The target is a cold shock domain-containing protein from Cryomorphaceae.

Target sequence, possibly one domain of the full protein: MSADKELRKGKVKFYIDEKLFGFLNDLETDREIYIPVAGLIDEIRKNDIVSYREVDGTNGPEAIDVKITKL

Starting nanobody, numbered sequentially along its chain: QVQLQESGGGLVQPGGSLRLSCAASGDISSIEYMGWYRQSPGKQRELVATITDRGTIYHVYSVKGRFTISRENAKNAWYLQMNSLKPEDTGVYYCHALMDDDSDSWGQGTQVTVSS

Modelled complex:
């Protein structure tokens, strides 16, 4: 999976600050990807456009290097 | 507004199984995500499993392989099937829903006790 750490773009579906997680939709594939707080570079909100990388986390696919970006 | 009611908790021996239910009423079409949380004595409420409106599931590591979250659209209900229960699974289990306008709802909780 390290070869699959390409930079991708997504749209934040939701992020719950007090619970420290959320989900995004990948803009190309429409897959929903879990966002742990450890994956965040920027503070994010619902509908933000972000760049991210997908990795195999302990509990399945997770987003890391999550940053606010433009389409 | 969405109202949530949990059921299915109880006393069970280690290794046993329980199936929790969360029934939703109200404006259920707006729900974007549903999660099960638990609160053990003296601890904060913690996420156990979540499912999005499109069916994407996430289970925390401590329950992966033992618990399964699911949804039954015809009944507006979500379930947590809990197998191979351990004493550390003891706690009050809550369902939680987040709506598309960022409002949320919690159920009142159901007690799960795993004890010999």

All structures and outcomes described here are predicted by a model, and none has been measured.

What happens when the binder's CDR2 takes D53E and Y58N together? Predicted affinity falls. In the parent, the best design so far, Asp53 forms a salt bridge with target Lys13, while Tyr58 lies against target Tyr34 and Asn59 and hydrogen-bonds to Asn59 and Glu62. Glutamate lengthens the acid and asparagine gives up the ring, but the model cannot place the variant reliably, so neither substitution can be singled out.

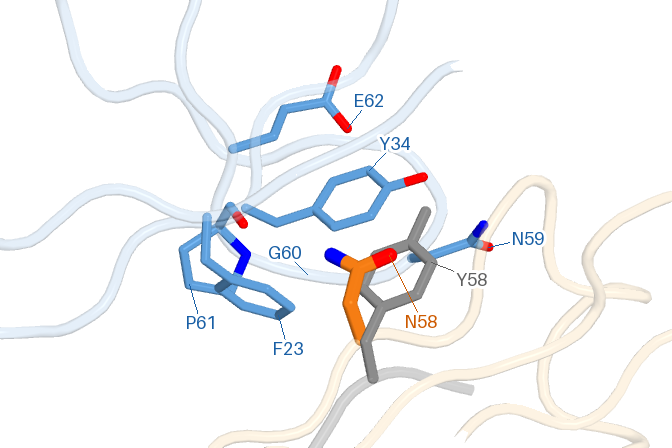
Y58N beside target Tyr34, Asn59 and Glu62, with the old side chain gray, the new one orange and target residues blue. Each close-up shows one of several predicted models, with close polar atoms joined by dashes; some don't hold up in repeat predictions, and the text doesn't count them.

How does the binder fare with E32D in CDR1 and Y58R in CDR2? It ranks about level with the parent, which stays. The shorter Asp32 keeps the salt bridge to target Lys46. Arg58 still rests on target Tyr34 and Asn59, and trades tyrosine's hydrogen bonds for one to the Pro61 backbone and a salt bridge with Glu62. The exchange appears roughly even.

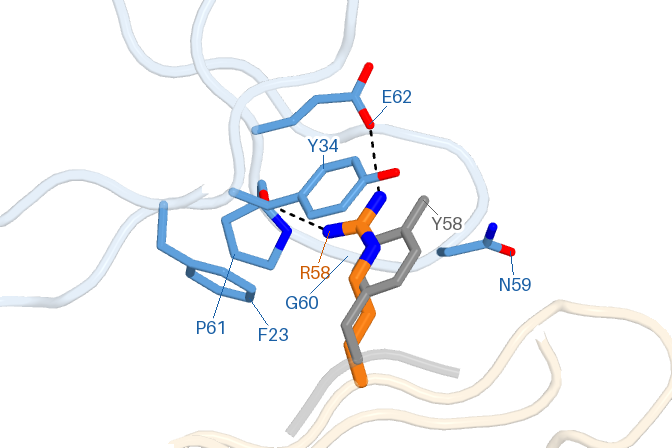
Y58R with target Tyr34, Asn59, Pro61 and Glu62.

What about D53Y and T56N, both in CDR2? The variant is far less likely to bind, by the model. Tyrosine removes the charge that pairs with target Lys13, and asparagine replaces a threonine that both touches and hydrogen-bonds to target Glu32. Either change could matter, but no dependable bound structure emerges to separate them.

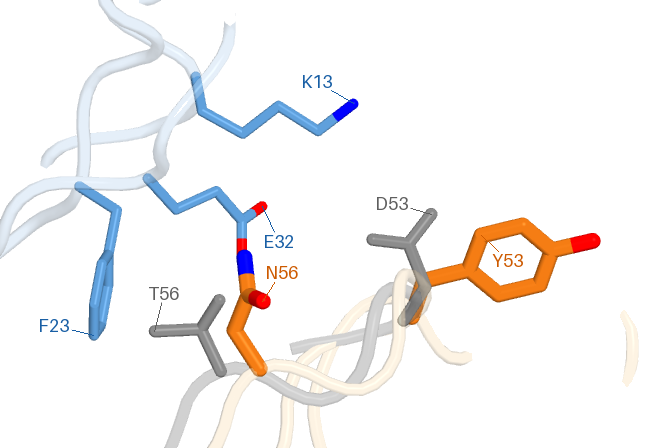
D53Y and T56N near target Lys13, Phe23 and Glu32.

What does Y33A do in CDR1? Predicted affinity rises sharply, and this design becomes the parent. Tyr33 touches target Phe14, Ile16 and Phe21, whereas alanine reaches only Phe14. Yet binder Glu32 now settles against target Lys13 and Phe14, and binder Thr56 against target Phe23. The ring seems to have been holding its neighbors off the surface, so a residue with many contacts may still be an obstacle.

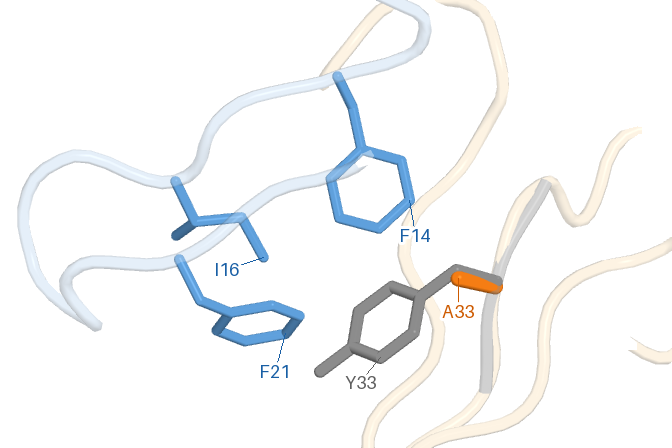
Y33A facing target Phe14, Ile16 and Phe21.

Suppose CDR2 next receives T50D, T52L and Y58W? The calculation strongly disfavors the combination and gives no trustworthy pose. Binder Thr50 sits on target Phe21 and Phe23, where an aspartate would probably be costly to bury. Binder Thr52 fits among target Lys13, Phe23 and Glu32, with a hydrogen bond to that glutamate which a leucine side chain cannot make. Tryptophan also enlarges the ring beside target Tyr34, so there are three possible causes.

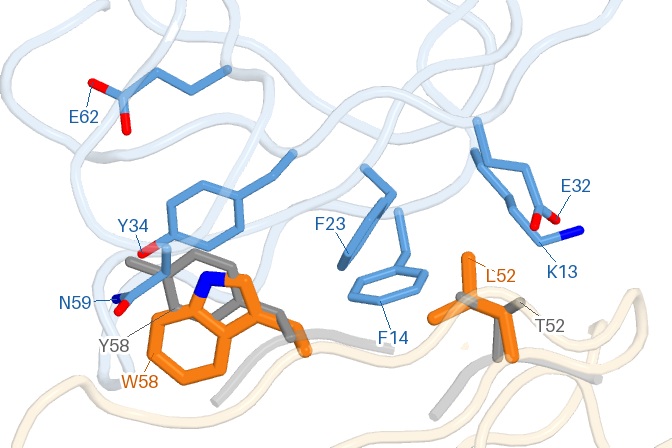
T52L and Y58W among target Lys13, Phe23, Glu32, Tyr34 and Asn59.

Where do Y58Q in CDR2 and D102V in CDR3 leave the design? It ranks lower. Gln58 keeps contact with target Tyr34 and Asn59 and hydrogen-bonds to the Asn59 backbone, and binder Lys64 picks up target Thr58. Asp102 only grazes target Lys46, and valine loses even that. Removing an acid near a lysine may be the cost, although the lost ring could contribute too.

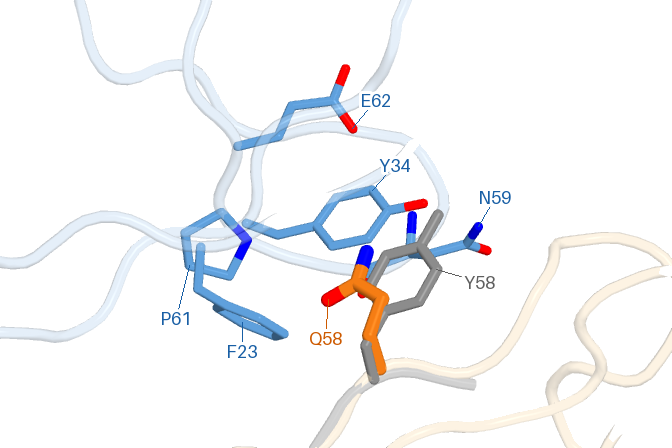
Y58Q next to target Tyr34, Asn59 and Glu62.

What follows from lengthening two CDR3 acids with D102E and D104E? The pair is expected to help, and both substitutions carry forward. Glu102 lies against target Lys46, which aspartate scarcely reaches. Asp104 has no lasting contact, but Glu104 forms a salt bridge with target Lys19, despite coming near the like charge of target Glu18. An extra methylene plausibly brings each acid within range of a lysine, though their separate shares are unknown.

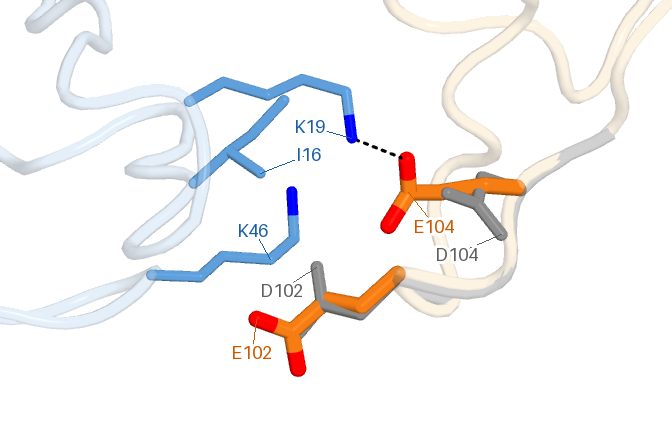
D102E and D104E with target Ile16, Lys19 and Lys46.

Does I28V in CDR1 make a difference? Predicted affinity is essentially unchanged, and the parent stays. Neither isoleucine nor valine holds a contact with the target here, so trimming one carbon has little to act on.

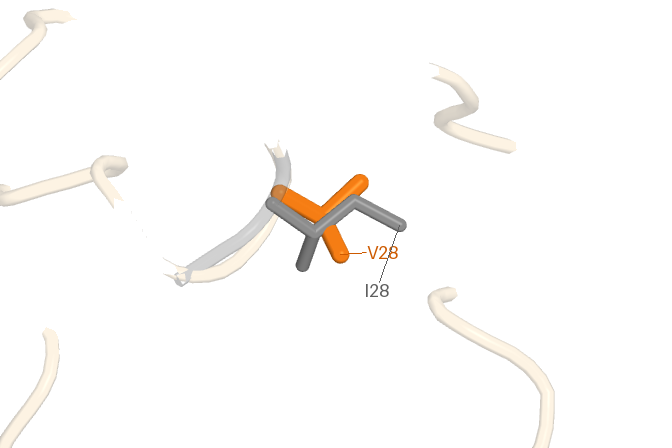
I28V, with no target residue near enough to draw.

And L98I in CDR3, which only moves a branch? The calculation disfavors it. Both isomers touch target Phe14 and Ile16, but with isoleucine, binder Glu32 loses its contact with Phe14. Branching closer to the backbone may disturb the fit around that ring, which suggests that shape matters here as well as hydrophobicity.

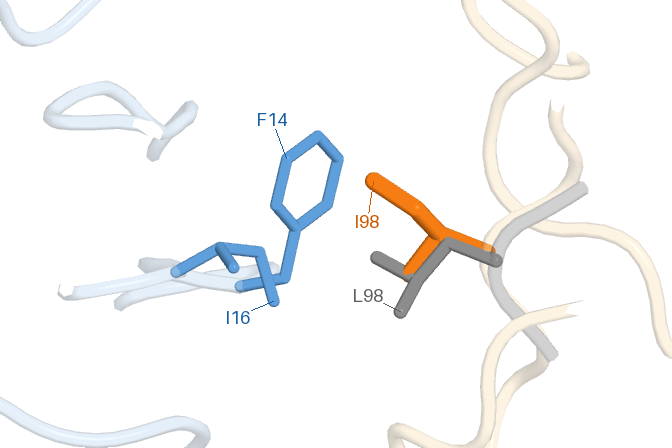
L98I against target Phe14 and Ile16.

What does Y58W in CDR2 do by itself? The ranking hardly moves, and tyrosine stays. Tryptophan spreads over target Tyr34, Asn59, Gly60 and Glu62, and binder Tyr61 gains contact with Asn59, but the hydrogen bond from position 58 to Asn59 goes. Since the larger ring is tolerated, the earlier triple substitution probably suffered from T50D, T52L or both.

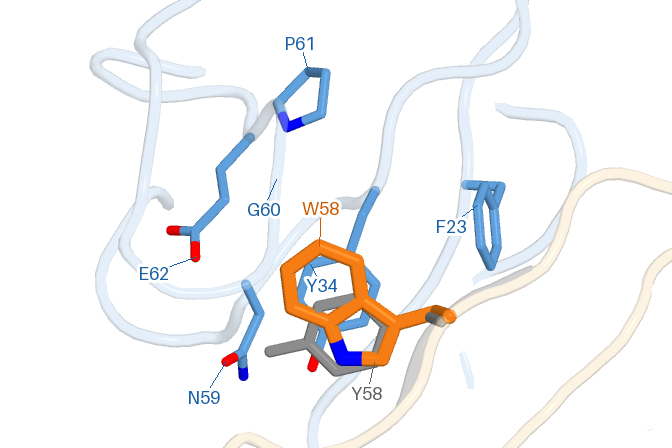
Y58W alongside target Tyr34, Asn59, Gly60 and Glu62.

How do S30T in CDR1 and Y58L in CDR2 compare with the parent? They come out about even in the calculation and are not kept. Binder position 30 makes no stable contact with either side chain. Leu58 covers target Tyr34 and Asn59 without the hydrogen bond. Binder Glu32 also loses its packing on target Lys13 and Phe14, and binder Lys64 its bond to the target Thr58 backbone, so lost contacts do not always lower the ranking.

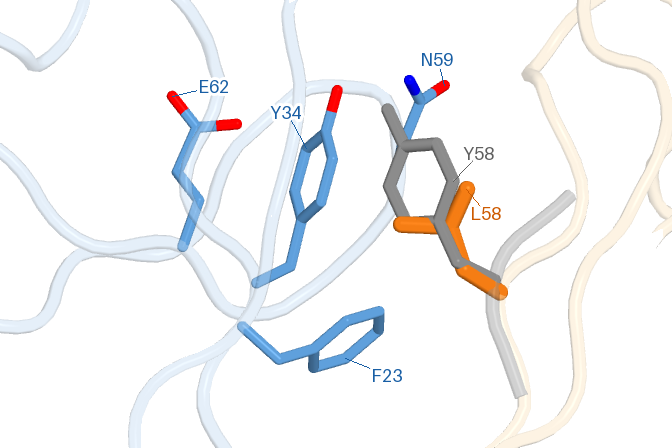
Y58L near target Tyr34, Asn59 and Glu62.

What if CDR1 takes I28V, S30T and A33Y at once? Predicted affinity drops steeply. Binder positions 28 and 30 remain out of contact. Tyr33 regains target Ile16 and Phe21, while binder Glu32 comes off target Lys13 and Phe14, and binder Lys64 off target Asn59. Tyrosine is the likely cause, since the other two substitutions have appeared in variants that ranked level.

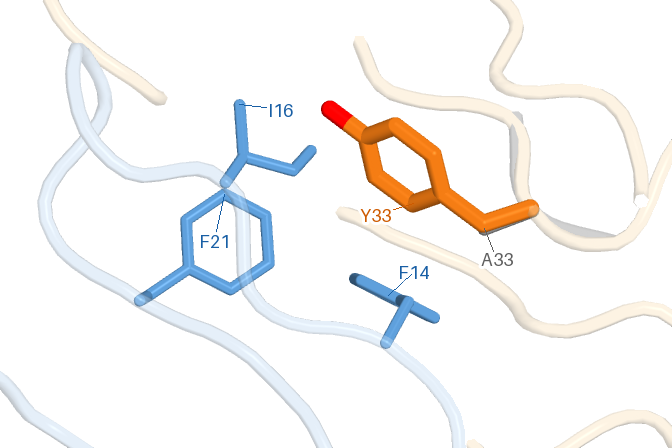
A33Y with target Phe14, Ile16 and Phe21.

What comes of R54L and Y58F in CDR2 with L98N in CDR3? This set is expected to hurt a great deal. Leu54 still touches target Glu32 but lacks arginine's salt bridge and backbone hydrogen bond to target Asp30. Phe58 keeps the packing and drops the hydrogen bond to target Asn59. Polar Asn98 holds target Ile16 but loses Phe14. Given the tolerance seen at position 58, the other two are the likelier causes.

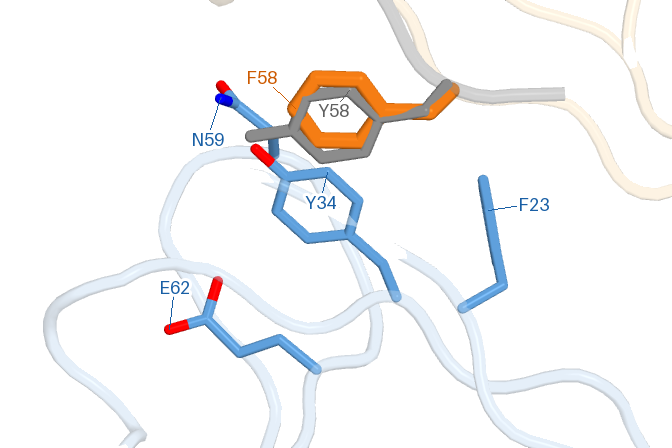
Y58F beside target Tyr34, Asn59 and Glu62.

What is the effect of D53G in CDR2? The design is less likely to bind, by the model. Asp53 sits near the like charge of target Glu32, but it also pairs with target Lys13, and glycine makes no steady contact. Binder Glu32 takes up a salt bridge with Lys13 and binder Tyr58 bonds to target Glu62, evidently without making up the difference. The aspartate seems worth its repulsion, though glycine may also loosen the loop.

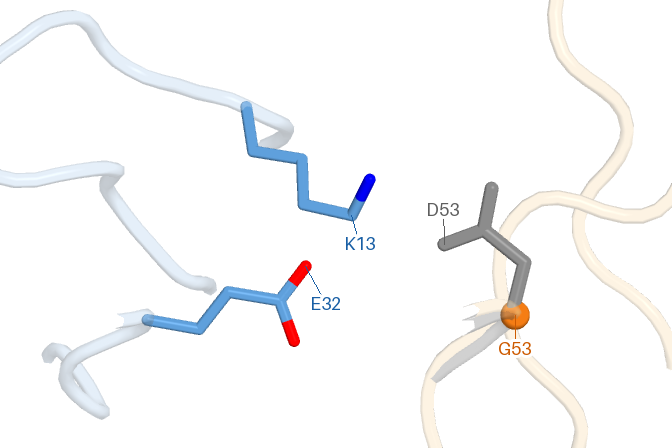
D53G near target Lys13 and Glu32.

How does A33Y in CDR1 behave alone? It ranks far lower. The ring again spans target Phe14, Ile16 and Phe21, where alanine touches only Phe14, and binder Glu32 again loses its packing on target Lys13 and Phe14. This substitution is enough for a large predicted loss, supporting the idea that bulk here crowds the interface.

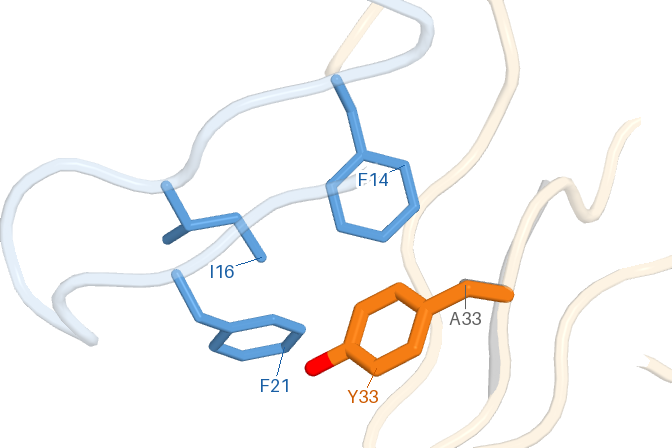
A33Y as a single substitution, opposite target Phe14, Ile16 and Phe21.

What happens with T52D and R54L in CDR2? They are heavily disfavored by the calculation, which finds no convincing pose. Aspartate would put a negative charge where threonine hydrogen-bonds to target Glu32, and leucine removes the positive charge that pairs with target Asp30. Both changes plausibly suit this acidic patch poorly.

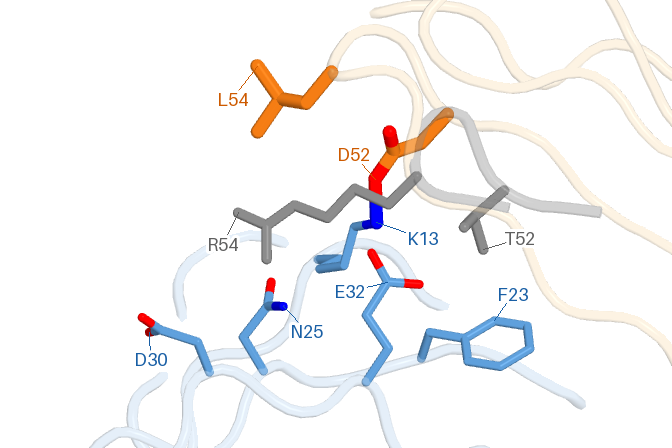
T52D and R54L facing target Lys13, Phe23, Asp30 and Glu32.

What about one substitution in each loop, M34V in CDR1, Y58L in CDR2 and D100F in CDR3? Predicted affinity rises, and all three enter the parent. Binder position 34 stays out of contact, Leu58 rests on target Tyr34 and Asn59 without tyrosine's hydrogen bond, and Phe100 only brushes target Lys46, as aspartate does. Binder Glu32 gains a salt bridge with target Lys13, while binder Lys64 lets go of target Thr58 and Asn59. These contacts do not clearly explain the gain, and no single substitution can take the credit.

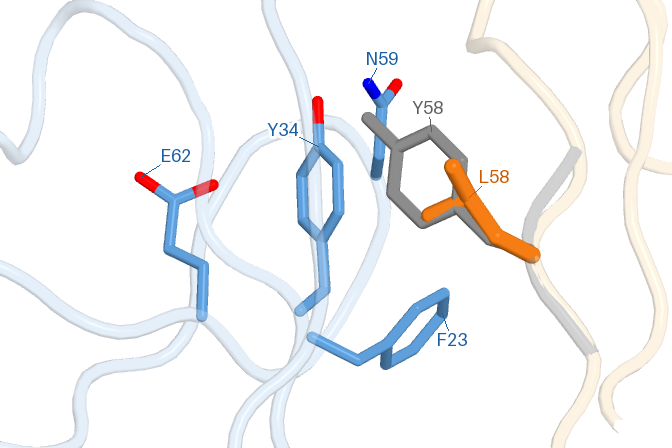
Y58L with target Phe23, Tyr34, Asn59 and Glu62.

How does the design respond to L58K in CDR2 and L98A in CDR3? It is much less likely to bind, by the model. Lys58 keeps target Tyr34 and trades packing on Asn59 for a bond to its backbone and a salt bridge with Glu62. Ala98 loses target Phe14 and hardly reaches Ile16. In the binder framework, His59 and Lys64 gain contacts with target Asn59, but Tyr61 loses its backbone bond there, and Tyr37 and Trp106 leave target Lys19. Arginine at position 58 was tolerated earlier, so the hydrophobic gap at 98 is the likelier cause.

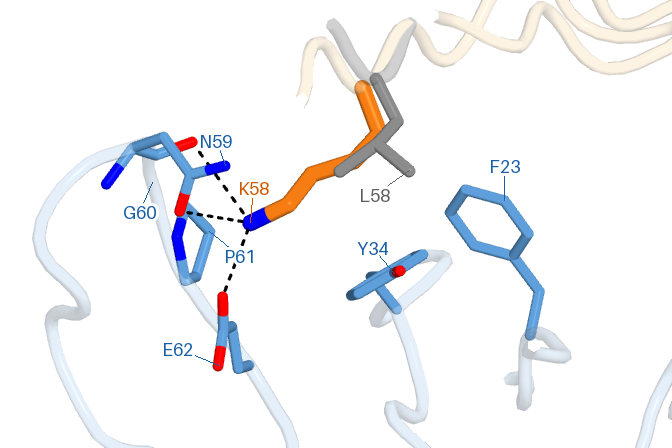
L58K among target Tyr34, Asn59 and Glu62.

The best design overall carries Y33A, M34V, Y58L, D100F, D102E and D104E. It ranks far above the start, and its interface is predicted with confidence.

Final sequence: QVQLQESGGGLVQPGGSLRLSCAASGDISSIEAVGWYRQSPGKQRELVATITDRGTILHVYSVKGRFTISRENAKNAWYLQMNSLKPEDTGVYYCHALMFDESESWGQGTQVTVSS

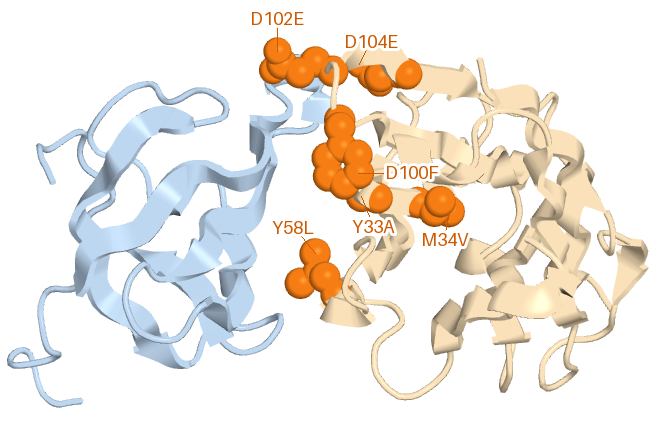
The whole final complex, with the target pale blue, the binder pale orange and side chains that differ from the start as orange spheres.

What, then, does this target want from a binder? Over its hydrophobic patch of Phe14, Ile16, Phe21 and Phe23, the predictions favor a close fit: small alanine at binder position 33, leucine at 98 and threonines at 50, 52 and 56, though the threonines were only changed in combinations. Framework Leu47 rests on the same patch, while Tyr37 and Trp106 meet target Lys19.

Around that patch, the predictions favor complementary charges. Binder Glu32 and Asp53 pair with target Lys13, the former also with Lys46, and binder Arg54 pairs with target Asp30 and Glu32. Glutamates at binder positions 102 and 104 are favored together, although the bridge from 104 to target Lys19 is not among the final design's contacts. Binder position 58 accepts several sizeable side chains that cover target Tyr34 and Asn59. The changes to avoid, by the model, are tyrosine at 33, a smaller, polar or differently branched residue at 98, loss of the aspartate at 53, and probably added acid at 50 or 52 or loss of the arginine at 54.